# Editing a nanobody against Spirosoma YoeB

The target is the putative mRNA interferase YoeB from Spirosoma.

Target sequence: MRTTRIQPEALEHLSEWATYEPKLLKRIFRILEECCRTPFEGIGKPEALKGDKRGLWSRRITDEHRIVYDVTDSEIIVHALKGHYED

Starting nanobody, numbered sequentially along the chain: EVQLVESGGGLVQPGGSLRLSCAASGRTSSIGSIGWFRQAPGQEREFVALIRWAGTITDYSDSAKGRFTISRDNAKNTVYLQMNSLKPEDTGVYFCAARSYERPFSFYWGQGTQVTVSS

Folding the sequences together gives this model.
């Protein structure tokens, strides 16, 4: 089972959500917990990113926002929790 | 800054093999993954393979699966692409690409090495 590493930008996004939309935190934590068990399937339509972001994954928080992460053997590395990156 | 230098390209007949190397230098301690893209004339650059700097997770394009193998030697800061069963469609410039934890949404790019598969 993998652990979560929150990168500085993602930590700032968590602080923003705690201030402006705290109800999204429950969904975010549920997704992160699931990523640690099943990094490539589950809640939020997991999608492998393309192009310059190839190798990263996303899951939907809302229509506008994603969790963007990388997967290693031991960790889920969270790069972003705000915005979307499919474009 | 990360600098990437590719080598190992060349001319090979269909069905042949080549091994590409990508040597990384500079601020290599923050590298999260290194991989390969390729570009044929008049085409967009396309993904080939990616390997994480730590652990065992790799990613391959559909065209690379079963024919290409990506590997790394962390002591030499080098990533390899073993290309077998080469086809004319594999012709193009192969670019090494590195992702750092500090700037995860873009790659650092090498200058490229030419691979030509023809009889």
């Amino acid at each position: 089972m993998r652990t979560t590493r929150i990168q500085p930008e993602a930590l700032e996004h968590l602080s923003e959500w705690a201030t402006y939309e705290p109800k999204l935190l429950k969904r975010i934590f549920r997704i992160l917990e699931e990523c640690c068990r099943t990094p490539f399937e589950g809640i939020g339509k997991p999608e492998a990113l393309k192009g310059d972001k190839r190798g990263l994954w996303s899951r939907r928080i809302t229509d506008e926002h994603r969790i963007v992460y990388d997967v290693t053997d031991s960790e889920i590395i969270v790069h972003a929790l705000k915005g979307h990156y499919e474009d | 800054e990360v600098q990437l230098v590719e080598s190992g390209g060349g001319l090979v007949q269909p069905g042949g093999s080549l091994r590409l190397s990508c040597a990384a230098s500079g601020r290599t301690s923050s590298i999260g993954s290194i991989g390969w893209f390729r570009q044929a004339p008049g085409q967009e650059r396309e993904f080939v393979a990616l390997i994480r700097w730590a652990g065992t997770i790799t990613d391959y394009s559909d065209s690379a699966k079963g024919r290409f193998t990506i590997s790394r030697d962390n002591a030499k800061n080098t990533v390899y692409l073993q290309m077998n069963s080469l086809k004319p469609e594999d012709t193009g410039v192969y670019f090494c690409a590195a992702r750092s934890y500090e700037r995860p949404f873009s790659f650092y790019w090498g200058q490229g090495t030419q691979v030509t598969v023809s009889s």

Every structure and every effect on binding described here is computed, not measured in an experiment.

## Charged contacts in CDR2 and CDR3

Trial 1 edits the starting binder with R52H, D59Q and F107R, and the predicted verdict is strongly detrimental. In CDR2, R52 forms a salt bridge with target D70, and D59 forms one with target R54. In CDR3, F107 rests on target D52. The variant has no reliable pose, so its contacts are unknown, but giving up both charge pairs together is a plausible cost.

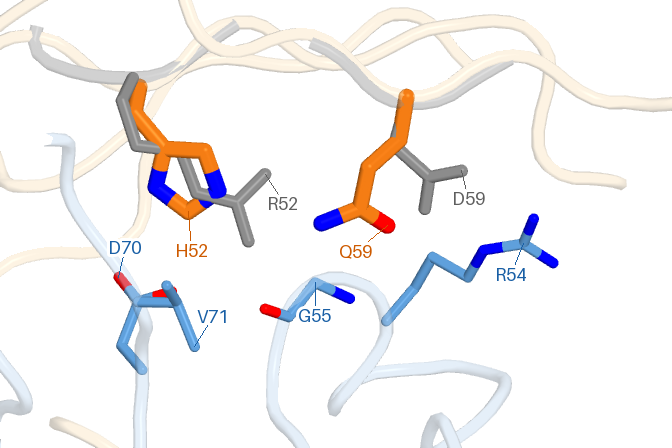
R52H and D59Q overlaid on the earlier pose near target R54, G55 and D70, with old side chains gray, new ones orange and target residues blue. Dashes in these pictures mark polar contacts in a single prediction; the text follows the consensus of the predictions, so the two can differ.

Trial 2 combines I57L, R99N and Y101F, and the predicted binding outlook is sharply negative. Binder I57 lies against target V71 and T72, and Y101 against target I77. Those edits are conservative, but asparagine is much shorter than R99, which hydrogen-bonds to the target backbone at D52, K53 and R54. Lost reach may explain why the model cannot place this variant.

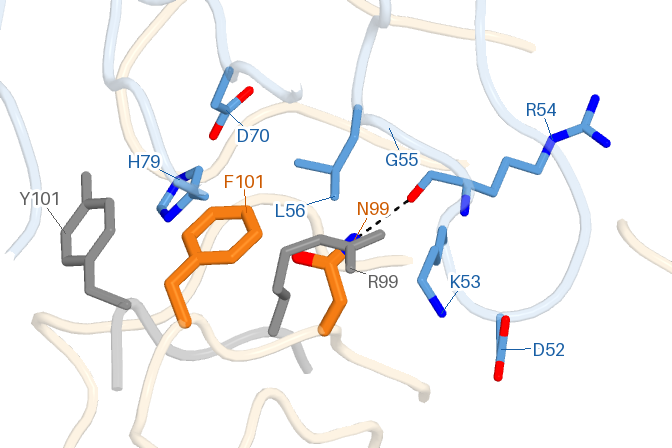
R99N and Y101F beside the target stretch from D52 to L56.

In trial 3, R99E, F105L and F107Y are predicted to weaken binding greatly. Binder F105 normally nestles among target K53, L56, V68, H79 and Y85, a patch that leucine would cover less fully. Glutamate also reverses the charge at binder position 99, near the acidic target D52. Either could matter, though no dependable pose emerges to check.

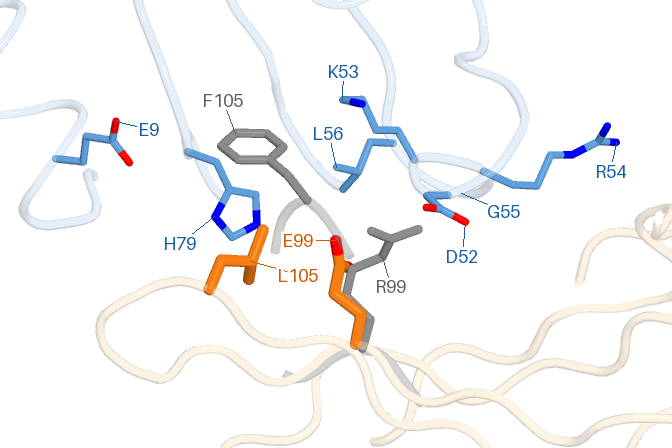
F105L and R99E overlaid on the earlier pose near target D52, K53, L56 and H79.

Given Y101F, P104Y, F105V and S106Y in trial 4, the model expects greatly diminished binding. Binder P104 sits against target H79, while S106 only grazes target D52. Removing proline loosens a backbone constraint, and valine shrinks the side chain next door. The complex is too uncertain to interpret, but CDR3 may lose its fit.

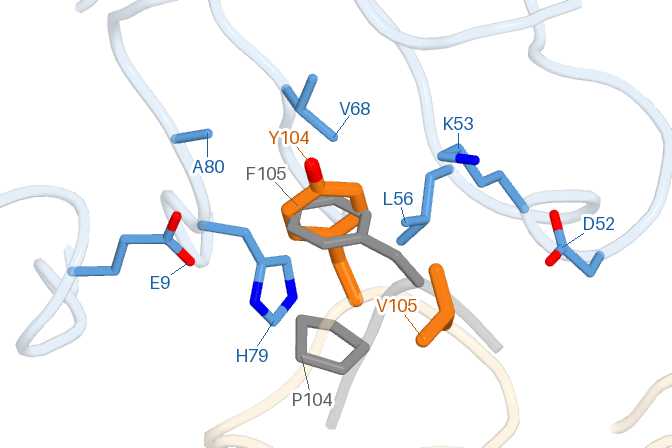
F105V and P104Y near target L56, V68 and H79.

Trial 5 brings T56Y, R99L and S106Y, and predicted binding deteriorates steeply relative to the running best. Binder T56 hydrogen-bonds to target D73 through both its backbone and its side chain. Tyrosine would put its hydroxyl much farther out, and leucine cannot donate the side-chain hydrogen bonds of R99. With no trustworthy pose, both remain suspects.

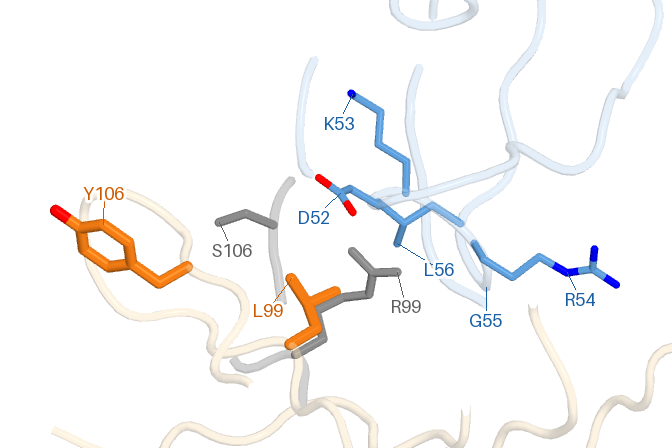
R99L and S106Y overlaid on the earlier pose beside target D52 through L56.

## Around target G55, L56 and W57

When trial 6 introduces A54E, D59Y and Y101T, predicted binding improves. Binder position 59 trades its salt bridge with target R54 for a tyrosine that lies against target G55 and W57 and hydrogen-bonds to W57. Glycine has no side chain, which can let a flat ring come close.

Elsewhere, binder E54 makes no steady contact, and T101 only brushes target Q7, I77 and H79. Binder R52 loses touch with target G55, as does F105 with target H79. Y59 is the likeliest source of the gain, although no variant isolates it. All three edits carry forward into the new running best.

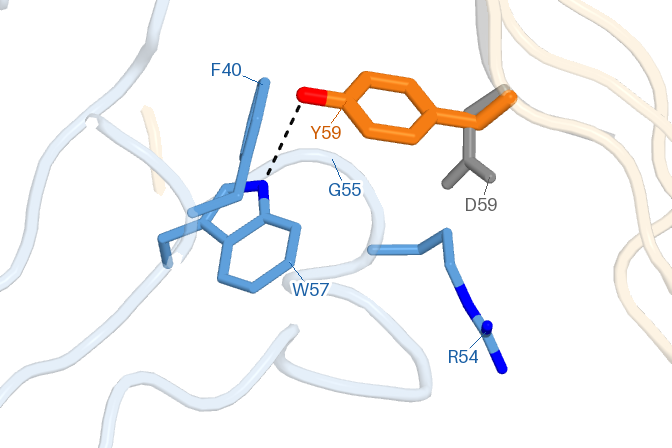
D59Y among target F40, R54, G55 and W57.

For T56I, R99Y, F105L and F107L in trial 7, the computed verdict is heavily unfavorable. In the running best, R99 hydrogen-bonds to the backbone of target D52 and R54 and leans on target L56. The edits remove that arginine, the hydroxyl facing target D73, and the rings at binder positions 105 and 107. No convincing complex is found, so the cost cannot be divided among them.

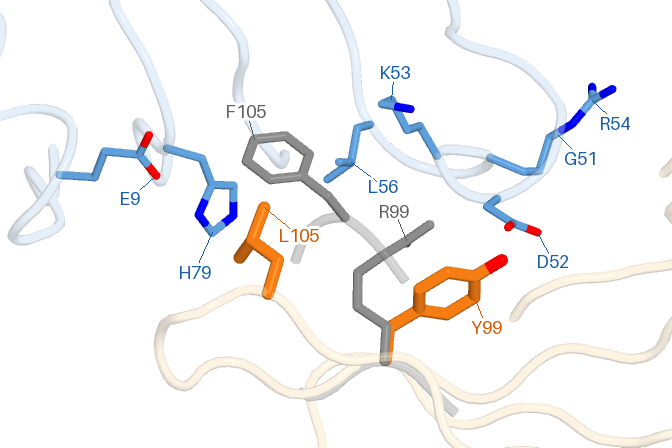
F105L and R99Y overlaid on the earlier pose near target D52, R54, L56 and H79.

Trial 8 makes I57P, S100P, T101Y and S106A, and the modelled outlook for binding is very poor. Binder S100 has no steady target contact, but proline restricts the backbone and removes its amide hydrogen wherever it goes. Prolines in both CDR2 and CDR3 may distort the loops. The pose is unresolved, so little can be learned about the restored tyrosine.

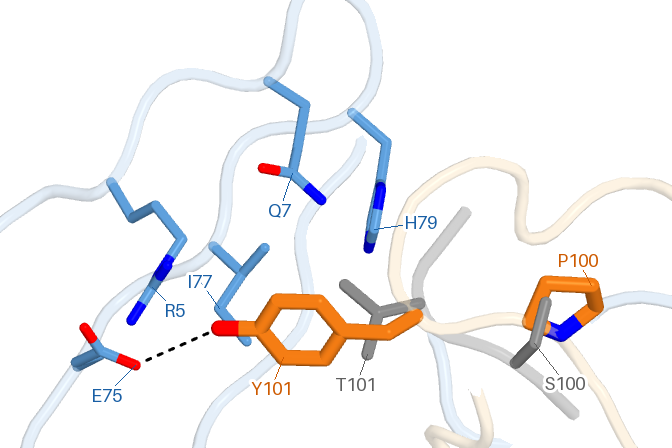
T101Y and S100P near target Q7, I77 and H79.

In trial 9, R52H, G55A and F105Y are predicted to weaken binding substantially. Binder H52 replaces the salt bridge to target D70 with a hydrogen bond and packing. Binder A55 settles against target T72 and D73, and F107 gains contact with target R54. Y105 keeps target L56 and Y85 but loses K53 and V68. The new contacts apparently fail to offset the losses in this combination.

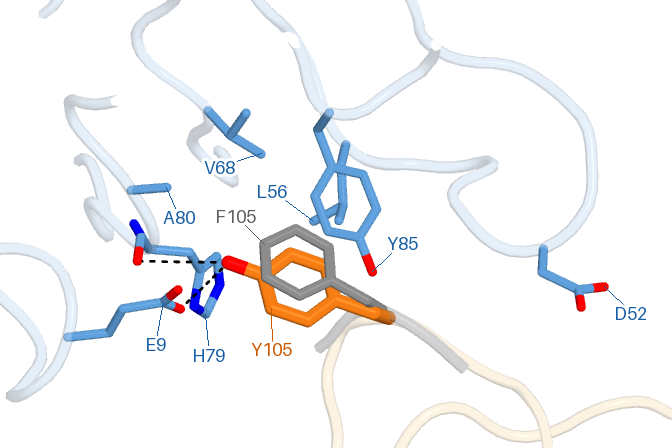
F105Y near target L56, V68, H79 and Y85.

Given S33Y, T56K, Y59Q and R99D in trial 10, the model expects much weaker binding and offers no firm pose. Binder S33, in CDR1, is only lightly in contact with target D70, and tyrosine might crowd that spot. Lysine could in principle suit target D73, but the variant also removes the ring against target W57 and makes binder position 99 acidic.

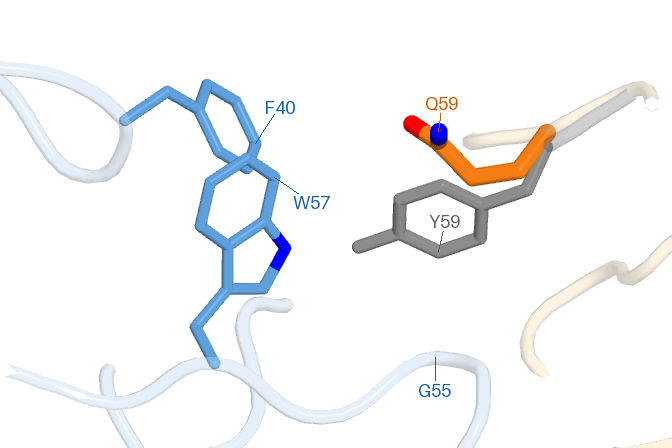
Y59Q overlaid on the earlier pose beside target F40, G55 and W57.

Trial 11 applies R52H, Y59D and F105Y, and predicted binding falls far below the running best. Binder D59 regains its salt bridge with target R54 but gives up target G55 and W57. H52 hydrogen-bonds to target D70, while Y105 retains only target Y85. The result fits the idea that a ring serves position 59 better than a charge pair, though the thinner packing at 105 may also contribute.

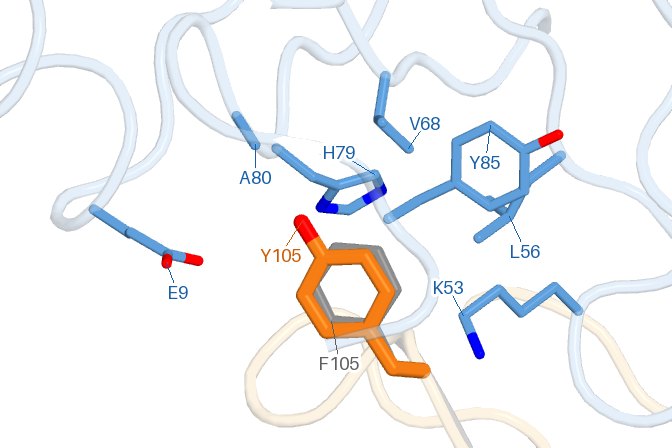
F105Y with target K53, L56, V68 and Y85 around it.

When trial 12 introduces R99S, P104F, F105N and S106L, predicted binding is severely weakened. Serine cannot span the distance that binder R99 covers, and asparagine offers little nonpolar surface to target L56 and V68. Hydrophobic side chains at the neighboring binder positions 104 and 106 do not rescue the variant, whose placement remains uncertain.

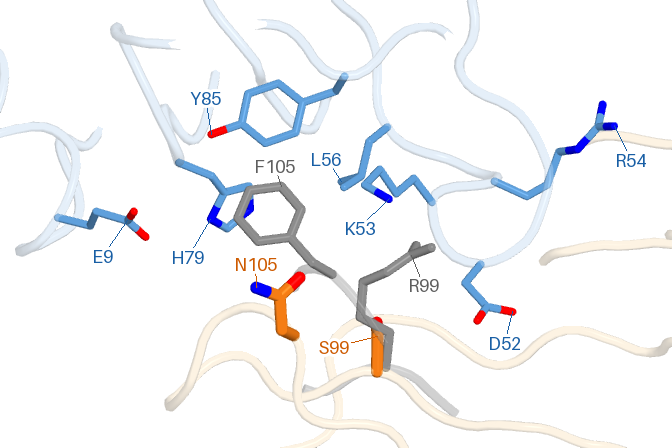
F105N and R99S overlaid on the earlier pose near target D52, L56 and Y85.

## Along the target strands from D70 to H79

For R52H, T56I, I57F and Y59F in trial 13, the predicted verdict is little change, although CDR2 rearranges its contacts. Binder H52 hydrogen-bonds to the backbone of target V71. I56 leaves target D73 for F40, V71 and T72, while F57 moves onto target F40, G55 and W57. F59 keeps a ring on target W57, without the hydrogen bond, and reaches target A48.

Binder L50 also meets target R54, and E54 hydrogen-bonds to the backbone of target D73, at the price of bringing like charges together. Added packing seems roughly to balance the lost polar contacts. The running best stays as it is.

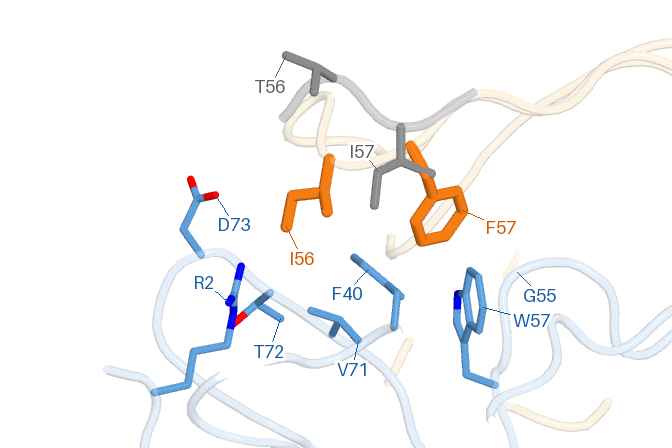
T56I and I57F near target F40, W57, V71 and T72, with the old binder overlaid on the new pose.

Trial 14 combines L50V, G55T and R99I, and the computed binding outlook is strongly negative. Binder L50 only skims target R54 and G55, and binder G55 is similarly loose against target D73. Threonine could strain a turn that relies on glycine, but the loss of R99 is the feature shared with several earlier setbacks. Again the model settles on no pose.

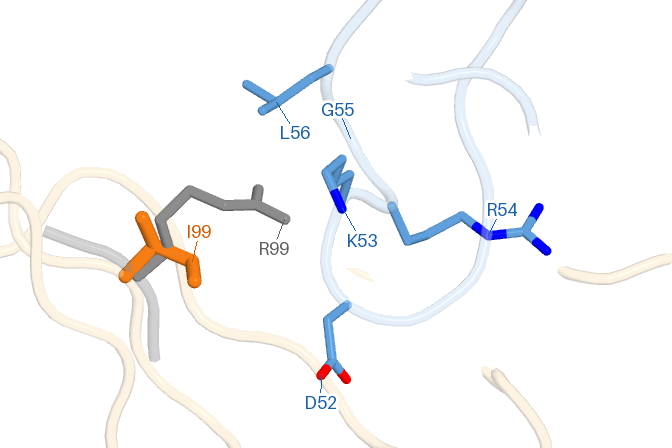
R99I overlaid on the earlier pose along target D52 through L56.

In trial 15, R52S, G55Q, Y59N and P104L are predicted to impair binding badly. Serine is probably too short to replace binder R52 at target D70, asparagine lacks a ring for target W57, and leucine removes the proline against target H79. No credible pose results, so retaining R99 is evidently not enough.

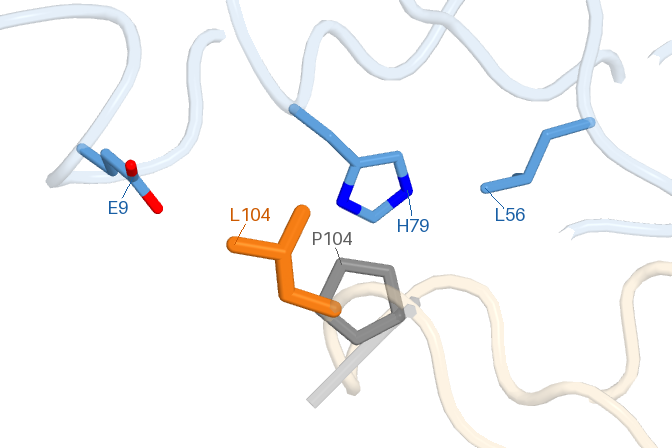
P104L near target E9, L56 and H79.

Given R99Q, F105I and F107Y in trial 16, the model expects a large drop in binding. Glutamine can donate hydrogen bonds, but it is shorter than arginine and uncharged. Isoleucine is hydrophobic, but it lacks the flat face that binder F105 presents to the patch around target L56 and Y85. The pose is indeterminate, suggesting that partial chemical resemblance is insufficient at one or both sites.

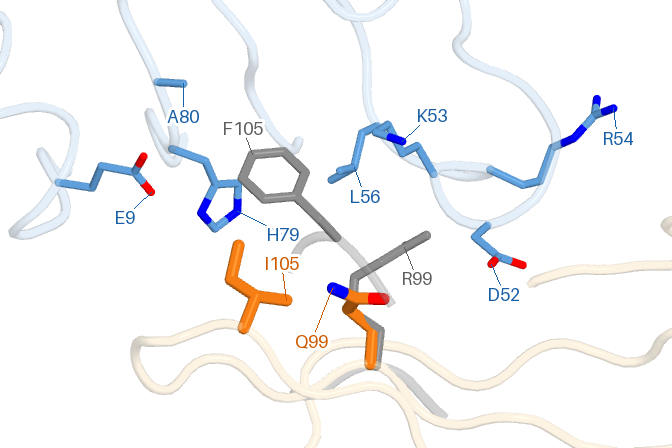
F105I and R99Q overlaid on the earlier pose near target D52, K53, L56 and H79.

Trial 17 brings R52N, E54S, Y59D and T101Y, and predicted binding declines sharply against the running best. Binder Y101 lies on target D70, T72 and I77, with a backbone hydrogen bond to target Q7. S54 hydrogen-bonds to target D73, and D59 pairs with target R54.

However, binder N52 loses target D70 and just grazes V71, and the ring against target W57 is gone. Binder T56 loses its backbone bond to target D73, and I57 slips off target T72. A loosened CDR2 probably outweighs the added contacts.

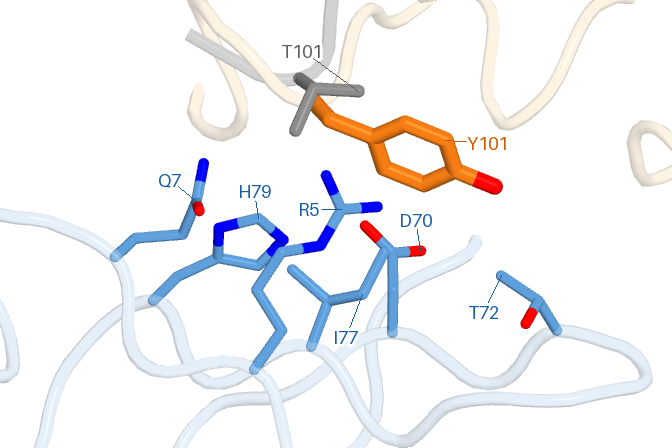
T101Y among target Q7, D70, T72 and I77.

When trial 18 introduces R52Y, G55K, R99Y and F105Y, predicted binding is much weakened. The edits remove the binder arginines that engage target D70 and the target backbone around D52. Lysine at binder position 55 could in principle complement target D73, but nothing shows that it does. As with every other replacement of R99, the model finds no secure arrangement.

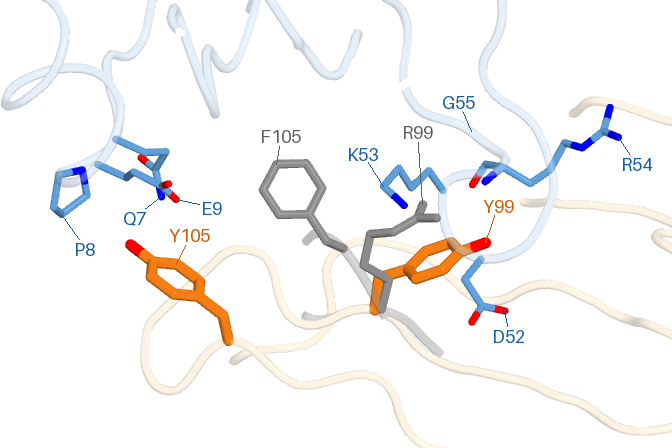
F105Y and R99Y overlaid on the earlier pose near target E9, D52, K53 and R54.

For S33A, R52H, T101Y and F105Y in trial 19, the predicted verdict is beneficial. Binder Y101 spreads over target D70, I77 and H79, and its backbone hydrogen-bonds to target Q7 and H79. H52 rests against target D70 and bonds to the backbone of target V71. Y105 holds target L56 and Y85, while A33 makes no steady contact.

The salt bridge to target D70 passes from binder position 52 to R99, which releases the backbone of target D52 and R54. R52H and F105Y also appear in the much poorer variants of trials 9 and 11, both of which keep T101. This handover and the broader contact of Y101 may explain the difference, though no single edit can take the credit. All four carry forward.

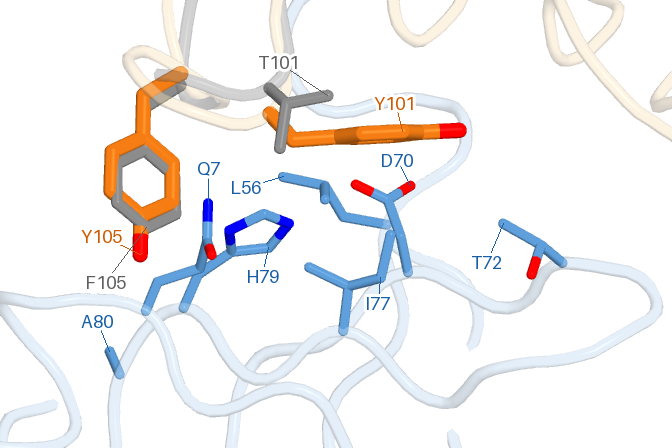
F105Y and T101Y near target Q7, L56, D70, I77 and H79.

## The whole interface

The design from trial 19 is the best overall, with a confidently modelled interface and predicted binding far better than the start. It carries S33A, R52H, A54E, D59Y and F105Y, with position 101 back at its original tyrosine.

Final sequence: EVQLVESGGGLVQPGGSLRLSCAASGRTSSIGAIGWFRQAPGQEREFVALIHWEGTITYYSDSAKGRFTISRDNAKNTVYLQMNSLKPEDTGVYFCAARSYERPYSFYWGQGTQVTVSS

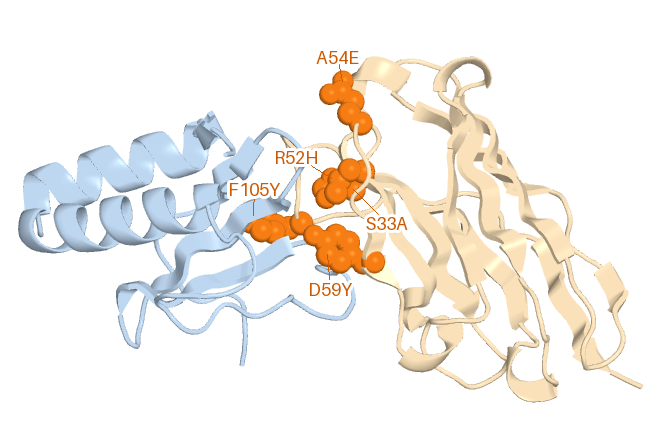
The final complex, with the target pale blue, the binder pale orange and side chains that differ from the start as orange spheres.

The predictions favor arginine at binder position 99, where it can pack on target L56 and reach either target D70 or the backbone around target D52. Every variant without it fares far worse, though each carries other edits too. They also favor aromatic rings at binder position 59 against target G55 and W57, at 105 against target L56 and Y85, and, in the final combination, at 101 across target D70, I77 and H79.

Histidine suits binder position 52 when R99 supplies the charge for target D70. Binder T56 provides hydrogen bonds to target D73 and I57 packs on target T72, although a more hydrophobic CDR2 does about as well in one combination. Binder F47, P104 and F107 complete the interface at target R54, H79 and D52, respectively.

The predictions argue against replacing R99, putting nonaromatic side chains at 59 or 105, adding prolines at 57 and 100 together, or leaving target D70 without a partner. They favor choosing positions 52, 99 and 101 as a group, since all three meet at that aspartate.